The starting design is a 63-residue minibinder that meets its target, a YceI-like lipid/polyisoprenoid-binding domain from Bacteroidota, with an N-terminal loop and two helices.

Target sequence: MKIIFQILLALAPLLTSAQTKVSFNKSKSTITYAMNHILHAWEGTSNQLNGLVQLNTNGQIDKVAMIAKVSSLDSKSSNRDAHMLEVVESLKYPNISFQSTSVTESGKDKLLVKGILEFHGIKKETSFEAMSKKKEKETVVTGNFIFLLEDFKIERPSFMLTKVDNEVKVNFEITF

Starting design: QILSPLDPSAMTKKEYKLAVKIFLEMLKRVIVEGERSPILLNEVERGGIFLREYLDSQAKKAQ

The binder's loop runs past the target's Trp42, Ser77, Asn79 and His83. Its first helix lies against the target's Leu39, His40 and Met160, and its second against the target loop spanning Phe159 to Leu161. All structures and binding outcomes described here are computed predictions, with none measured.

With A19V in the binder's first helix, predicted binding shows a loss relative to the starting design. Ala19 nestles against the target's Leu39 and Met160, where a branched valine may not fit, though the variant's pose is too uncertain to tell.

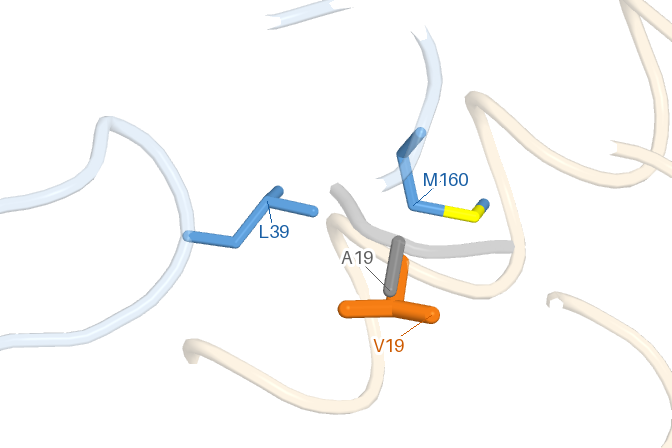
A19V near the target's Leu39 and Met160, with the old side chain gray, the new one orange and target residues blue. In every panel, a dashed line is a polar contact in that particular model; some don't hold up in repeat predictions, and the text doesn't count them.

For D7P, the computed result is much weaker binding. The binder's Asp7 rests against the target's Ser77. Proline removes a charge and constrains the loop backbone, either of which could matter, but the variant cannot be placed reliably.

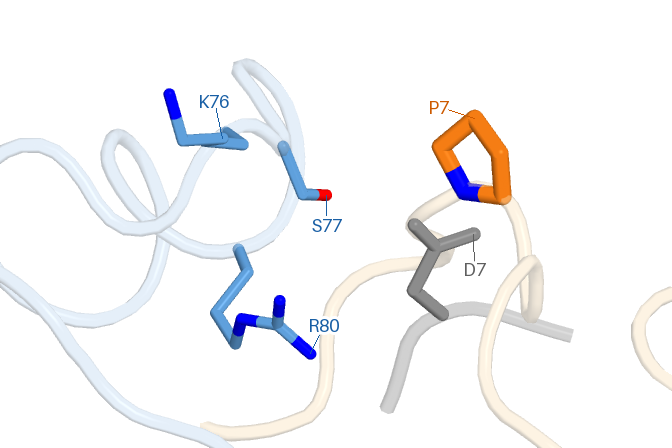
D7P laid onto the earlier pose, near the target's Lys76, Ser77 and Arg80.

E15F in the first helix is predicted to weaken binding. Phenylalanine still touches the target's Leu39 and His40 but cannot make glutamate's hydrogen bond to His40. New contacts elsewhere, including a backbone hydrogen bond from the binder's Asp7 to that histidine, apparently fail to compensate.

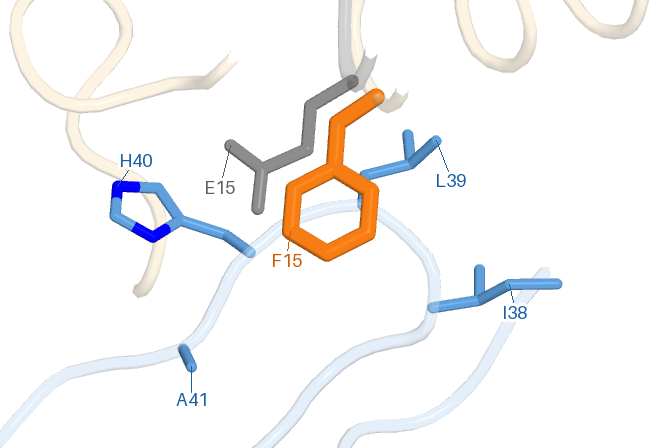
E15F beside the target's Ile38, Leu39 and His40.

For S4R/D7L, binding is expected to fall sharply. In the binder's loop, Ser4 only grazes the target, near Arg80 and Phe159, while Asp7 meets the target's Ser77. More positive charge near Arg80 could be unfavorable, but no dependable pose emerges and the two replacements cannot be judged separately.

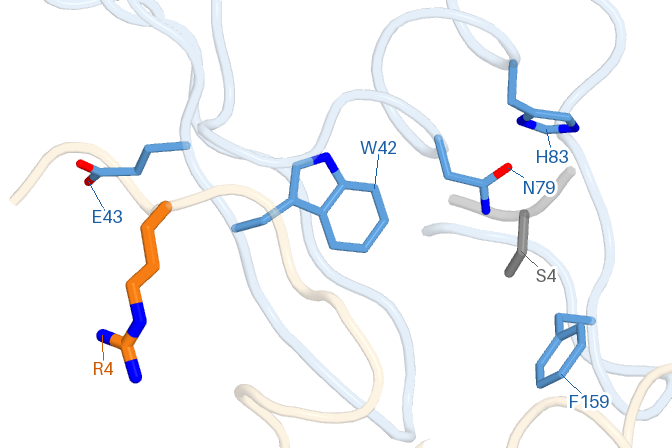
S4R laid onto the earlier pose, near the target's Asn79, His83 and Phe159.

The I2L design behaves in the prediction as roughly equivalent to the starting design. The hydrogen bond to the target's Asn79 survives, as suits a bond made by the backbone. Leucine also reaches the target's Phe159, without evident benefit, and Ile2 stays.

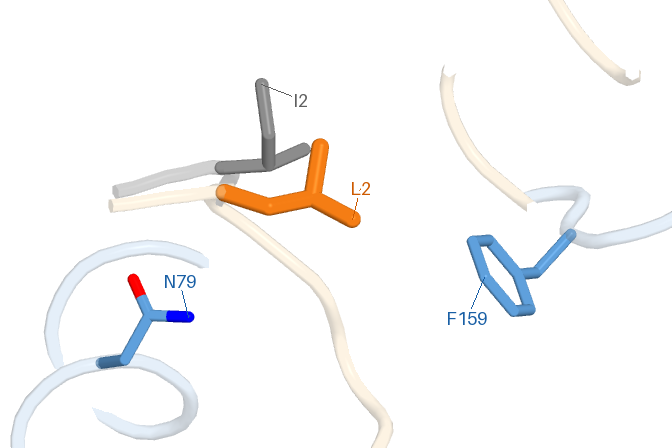
I2L with the target's Asn79 and Phe159.

With M26Y in the first helix, the predicted result is a loss in binding. Tyrosine keeps methionine's contacts with the target's Met160 and Leu161 and adds a hydrogen bond to the Met160 backbone. However, the binder's Ala19 and Leu51 lose touch with Met160, so the rigid ring may suit this spot less than a flexible chain.

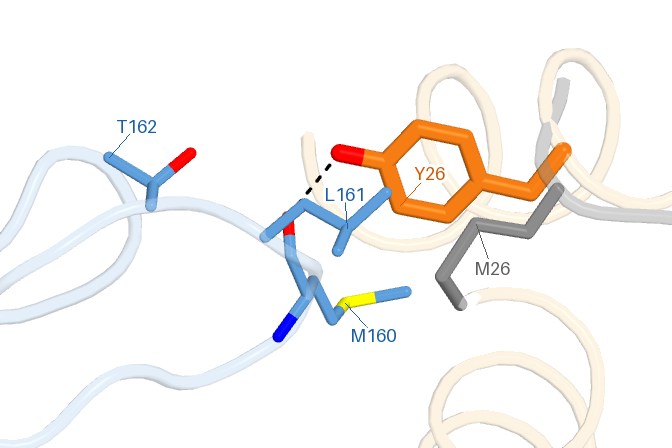
M26Y beside the target's Met160, Leu161 and Thr162.

Weaker binding is computed for L6V/R46L. The binder's Leu6 sits among the target's His37, Leu39, Trp42 and Phe159, and Arg46 in the second helix leans on Phe159. Shorter side chains might leave gaps, but the new pose is uncertain and either replacement could be responsible.

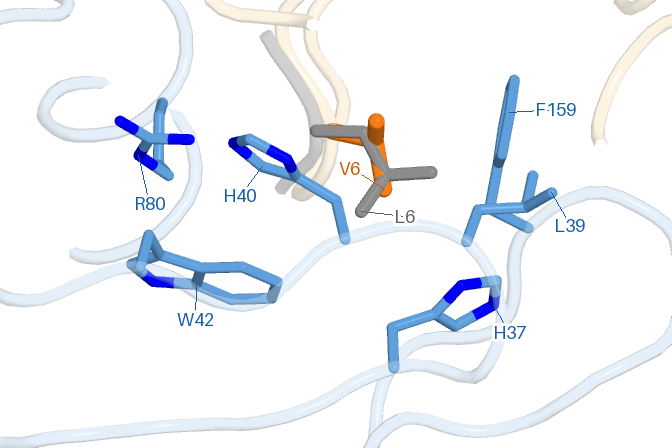
L6V among the target's His37, Leu39, Trp42 and Phe159.

L3K in the binder's loop is predicted to strengthen binding. Leucine lies against the target's His83, whereas lysine forms a salt bridge with Glu86 on the same target helix. The charge pair seems to outweigh the lost His83 contacts of the binder's Leu3 and Pro5. This becomes the best design so far.

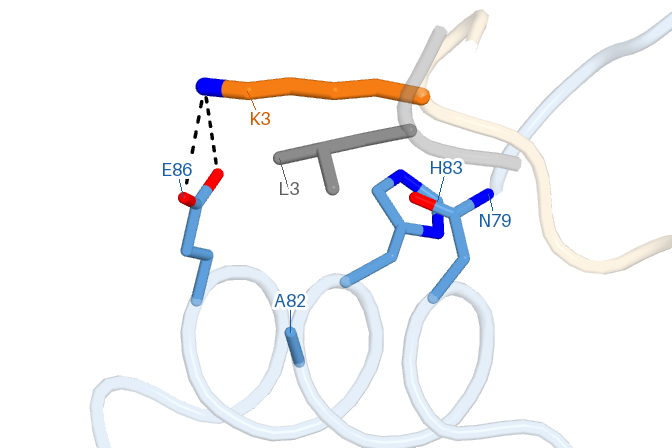
L3K near the target's Ala82, His83 and Glu86.

For K3R/G47R, binding is expected to drop steeply from that of the L3K design. Arginine retains the charge that the binder's Lys3 offers the target's Glu86, but at position 47 it adds bulk where glycine skims the target's Phe159 and Met160. Crowding is plausible, although with no trustworthy pose neither replacement can be singled out.

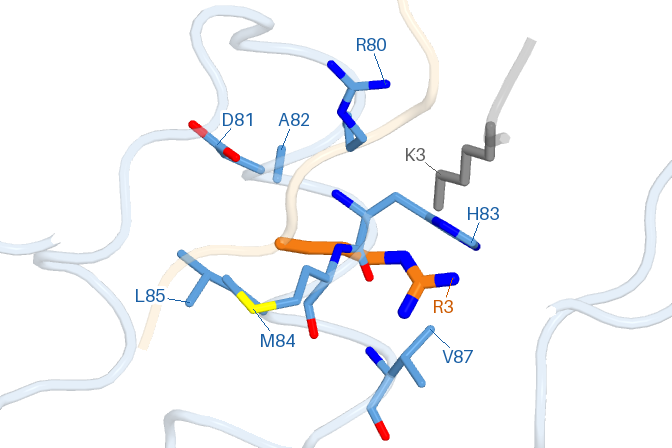
K3R laid onto the earlier pose, near the target's Ala82 and His83.

The S4E/A10E design behaves as an improved binder in the prediction. Both loop positions previously made only glancing contact. Now Glu4 lies against the target's Phe159, while Glu10 forms a hydrogen bond to the target's His40 and a salt bridge with its Arg80. An acid suits those partners, though the gain belongs to the replacements together, and both are carried forward.

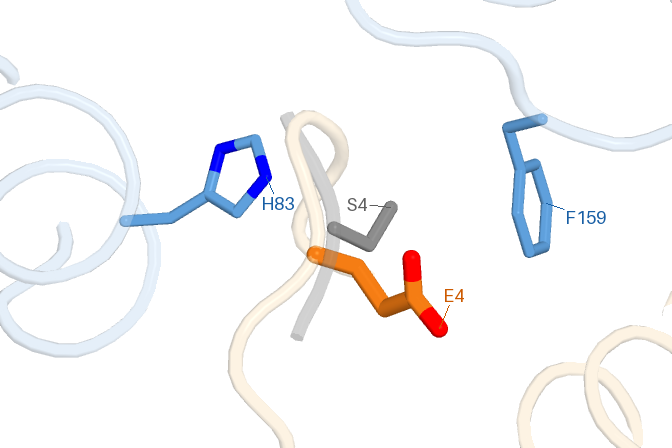
S4E beside the target's His83 and Phe159.

With E15R, the predicted result is a large loss relative to the best design so far. Arginine, like phenylalanine, keeps contact with the target's Leu39 and His40 but loses the hydrogen bond to His40. The binder's Glu4 also leaves the target's Phe159. The shared loss suggests that the histidine favors a hydrogen-bond acceptor here.

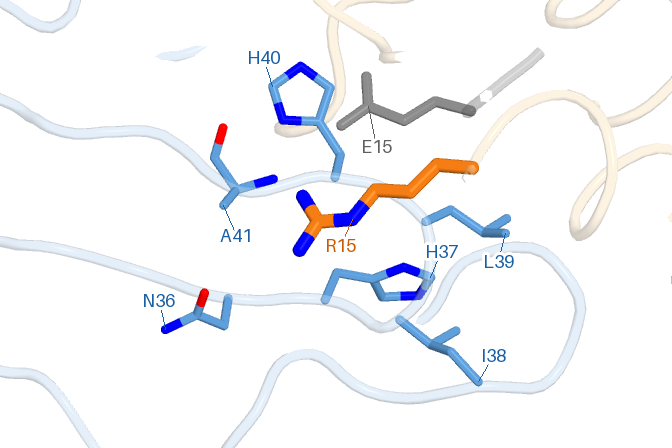
E15R near the target's Ile38, Leu39 and His40.

For L6Y, the computation gives much weaker binding. Tyrosine keeps the target's His37 and Trp42 and reaches Phe159, but gives up leucine's contacts with Leu39 and His40. The binder's Pro5 also parts from the target's Pro157, suggesting that the larger ring unseats the loop.

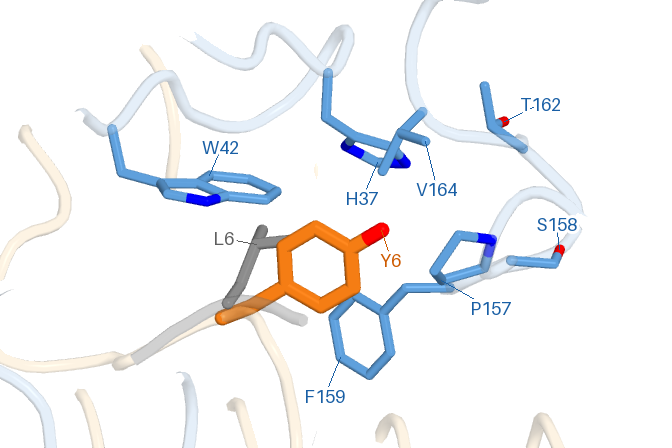
L6Y among the target's His37, Trp42 and Phe159.

E43D in the second helix is predicted to weaken binding. The binder's Glu43 forms hydrogen bonds to the backbone of the target's Met160 and Leu161. The shorter aspartate keeps only the Leu161 bond, along with its contact against that residue, and may hold its charge awkwardly near this nonpolar loop.

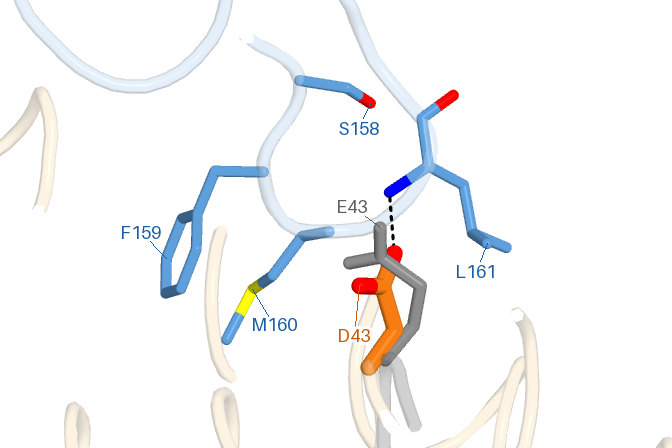
E43D beside the target's Met160 and Leu161.

For M26Y, now made on the L3K/S4E/A10E design, binding is expected to fall. Tyrosine again touches the target's Met160 and Leu161 and bonds to the Met160 backbone. This time no neighboring contacts disappear, so those lost earlier cannot be the whole explanation, and the cause remains unclear.

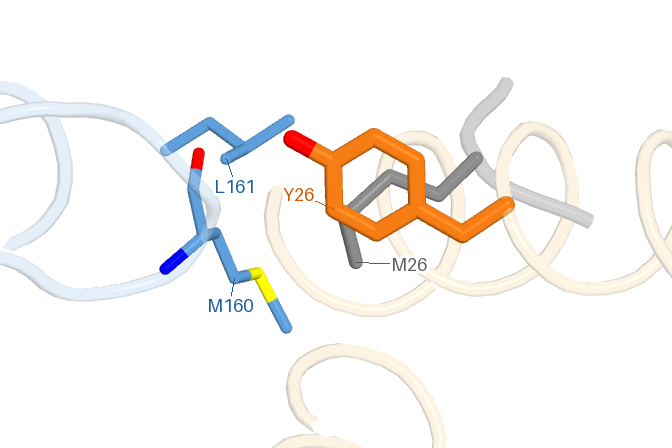
M26Y with the target's Met160 and Leu161.

The E4F/E15Y design behaves as a badly compromised binder in the prediction. Phe4 keeps glutamate's contact with the target's Phe159. Tyr15 adds the target's Ile38 to Leu39 and His40 but lacks the hydrogen bond to His40. That fits the other results at position 15, although E4F may contribute.

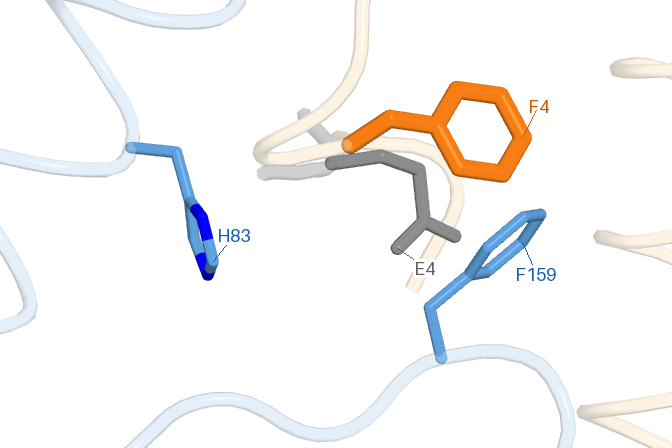
E4F beside the target's His83 and Phe159.

With M11L in the loop, the predicted result is a gain over the best design so far. Methionine by now only brushes the target's Leu39 and His40, whereas leucine settles against His40. The binder's Glu10 also rests more closely on His40, and its Gln1 bonds to the target's Asn79, although Glu43 loses its bond to the target's Leu161. The more compact leucine may seat the loop better, and it is kept.

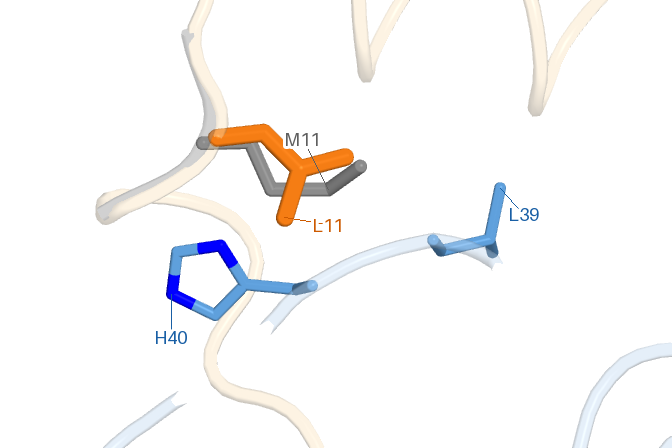
M11L next to the target's Leu39 and His40.

Tighter binding is computed for E43A. Alanine still touches the target's Leu161 but gives up the hydrogen bond to the Met160 backbone, and the binder's Arg46 moves off the target's Phe159. Aspartate lost the same bond and fared worse, so the benefit may come from removing a charge beside nonpolar residues, or from alanine's preference for helices. E43A is carried forward.

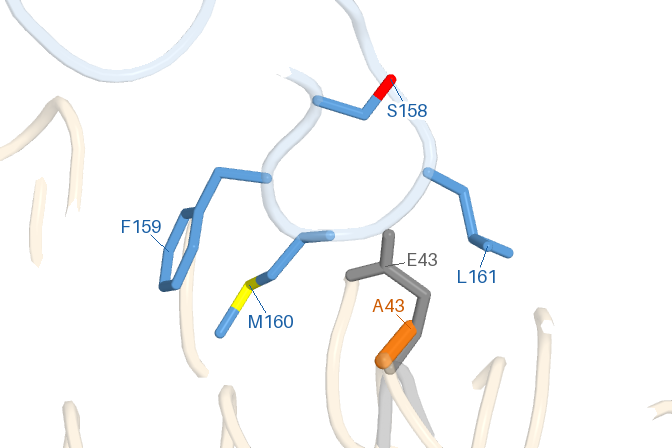
E43A beside the target's Phe159, Met160 and Leu161.

For K3N/R46Y, binding is expected to fall substantially. Asn3 trades the salt bridge with the target's Glu86 for a hydrogen bond and no longer reaches Ala82. Tyr46 loses arginine's hydrogen bond to the backbone of the target's Ser158 and makes only faint contact with Phe159. The binder's Glu10 also loses its bond to the target's His40. Any of these changes could contribute.

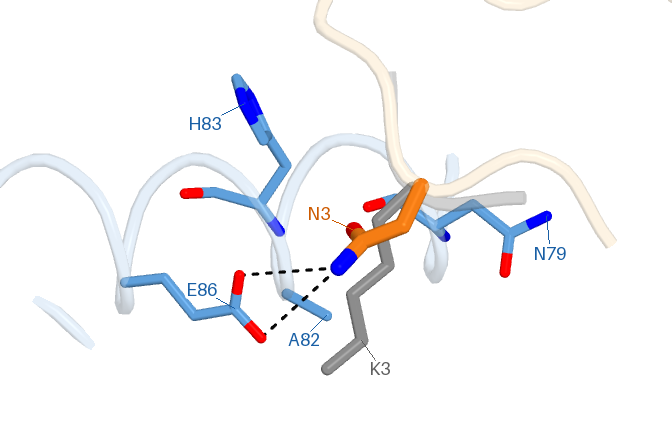
K3N near the target's Ala82, His83 and Glu86.

The best design overall is L3K/S4E/A10E/M11L/E43A, which has a confidently modelled interface and is predicted to bind far better than the starting design.

Final design: QIKEPLDPSELTKKEYKLAVKIFLEMLKRVIVEGERSPILLNAVERGGIFLREYLDSQAKKAQ

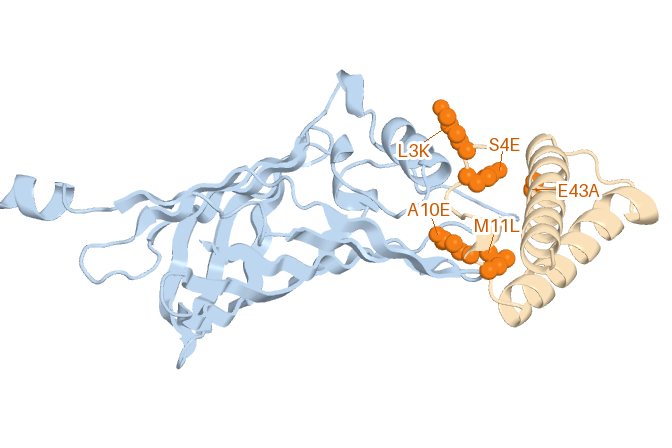
The final complex, with the target pale blue, the binder pale orange and side chains that differ from the start as orange spheres.

Against this target, the predictions favor a nonpolar core with well-placed charges around it. The binder's Pro5 and Leu6 cover the target's Trp42 and its neighbors, and Leu11 rests on the target's His40. The binder's Ala19, Ile22, Met26, Ala43, Phe50 and Leu51 enclose the target's Leu39 and its Phe159 to Leu161 loop. Among the polar positions, the predictions favor lysine at 3 for the target's Glu86, glutamate at 15 for its His40, and glutamates at 4 and 10 as a pair, the latter reaching the target's His40 and Arg80. The binder's Asp7 and Arg46, which bond to the target's Ser77 and Ser158, appear worth retaining, though the evidence for them is less direct.

The predictions disfavor tyrosine at binder positions 6 and 26, valine at 19, proline at 7 and replacements that forfeit the hydrogen bond at 15. At position 43, they prefer a small neutral side chain to either acid, even at the cost of a hydrogen bond.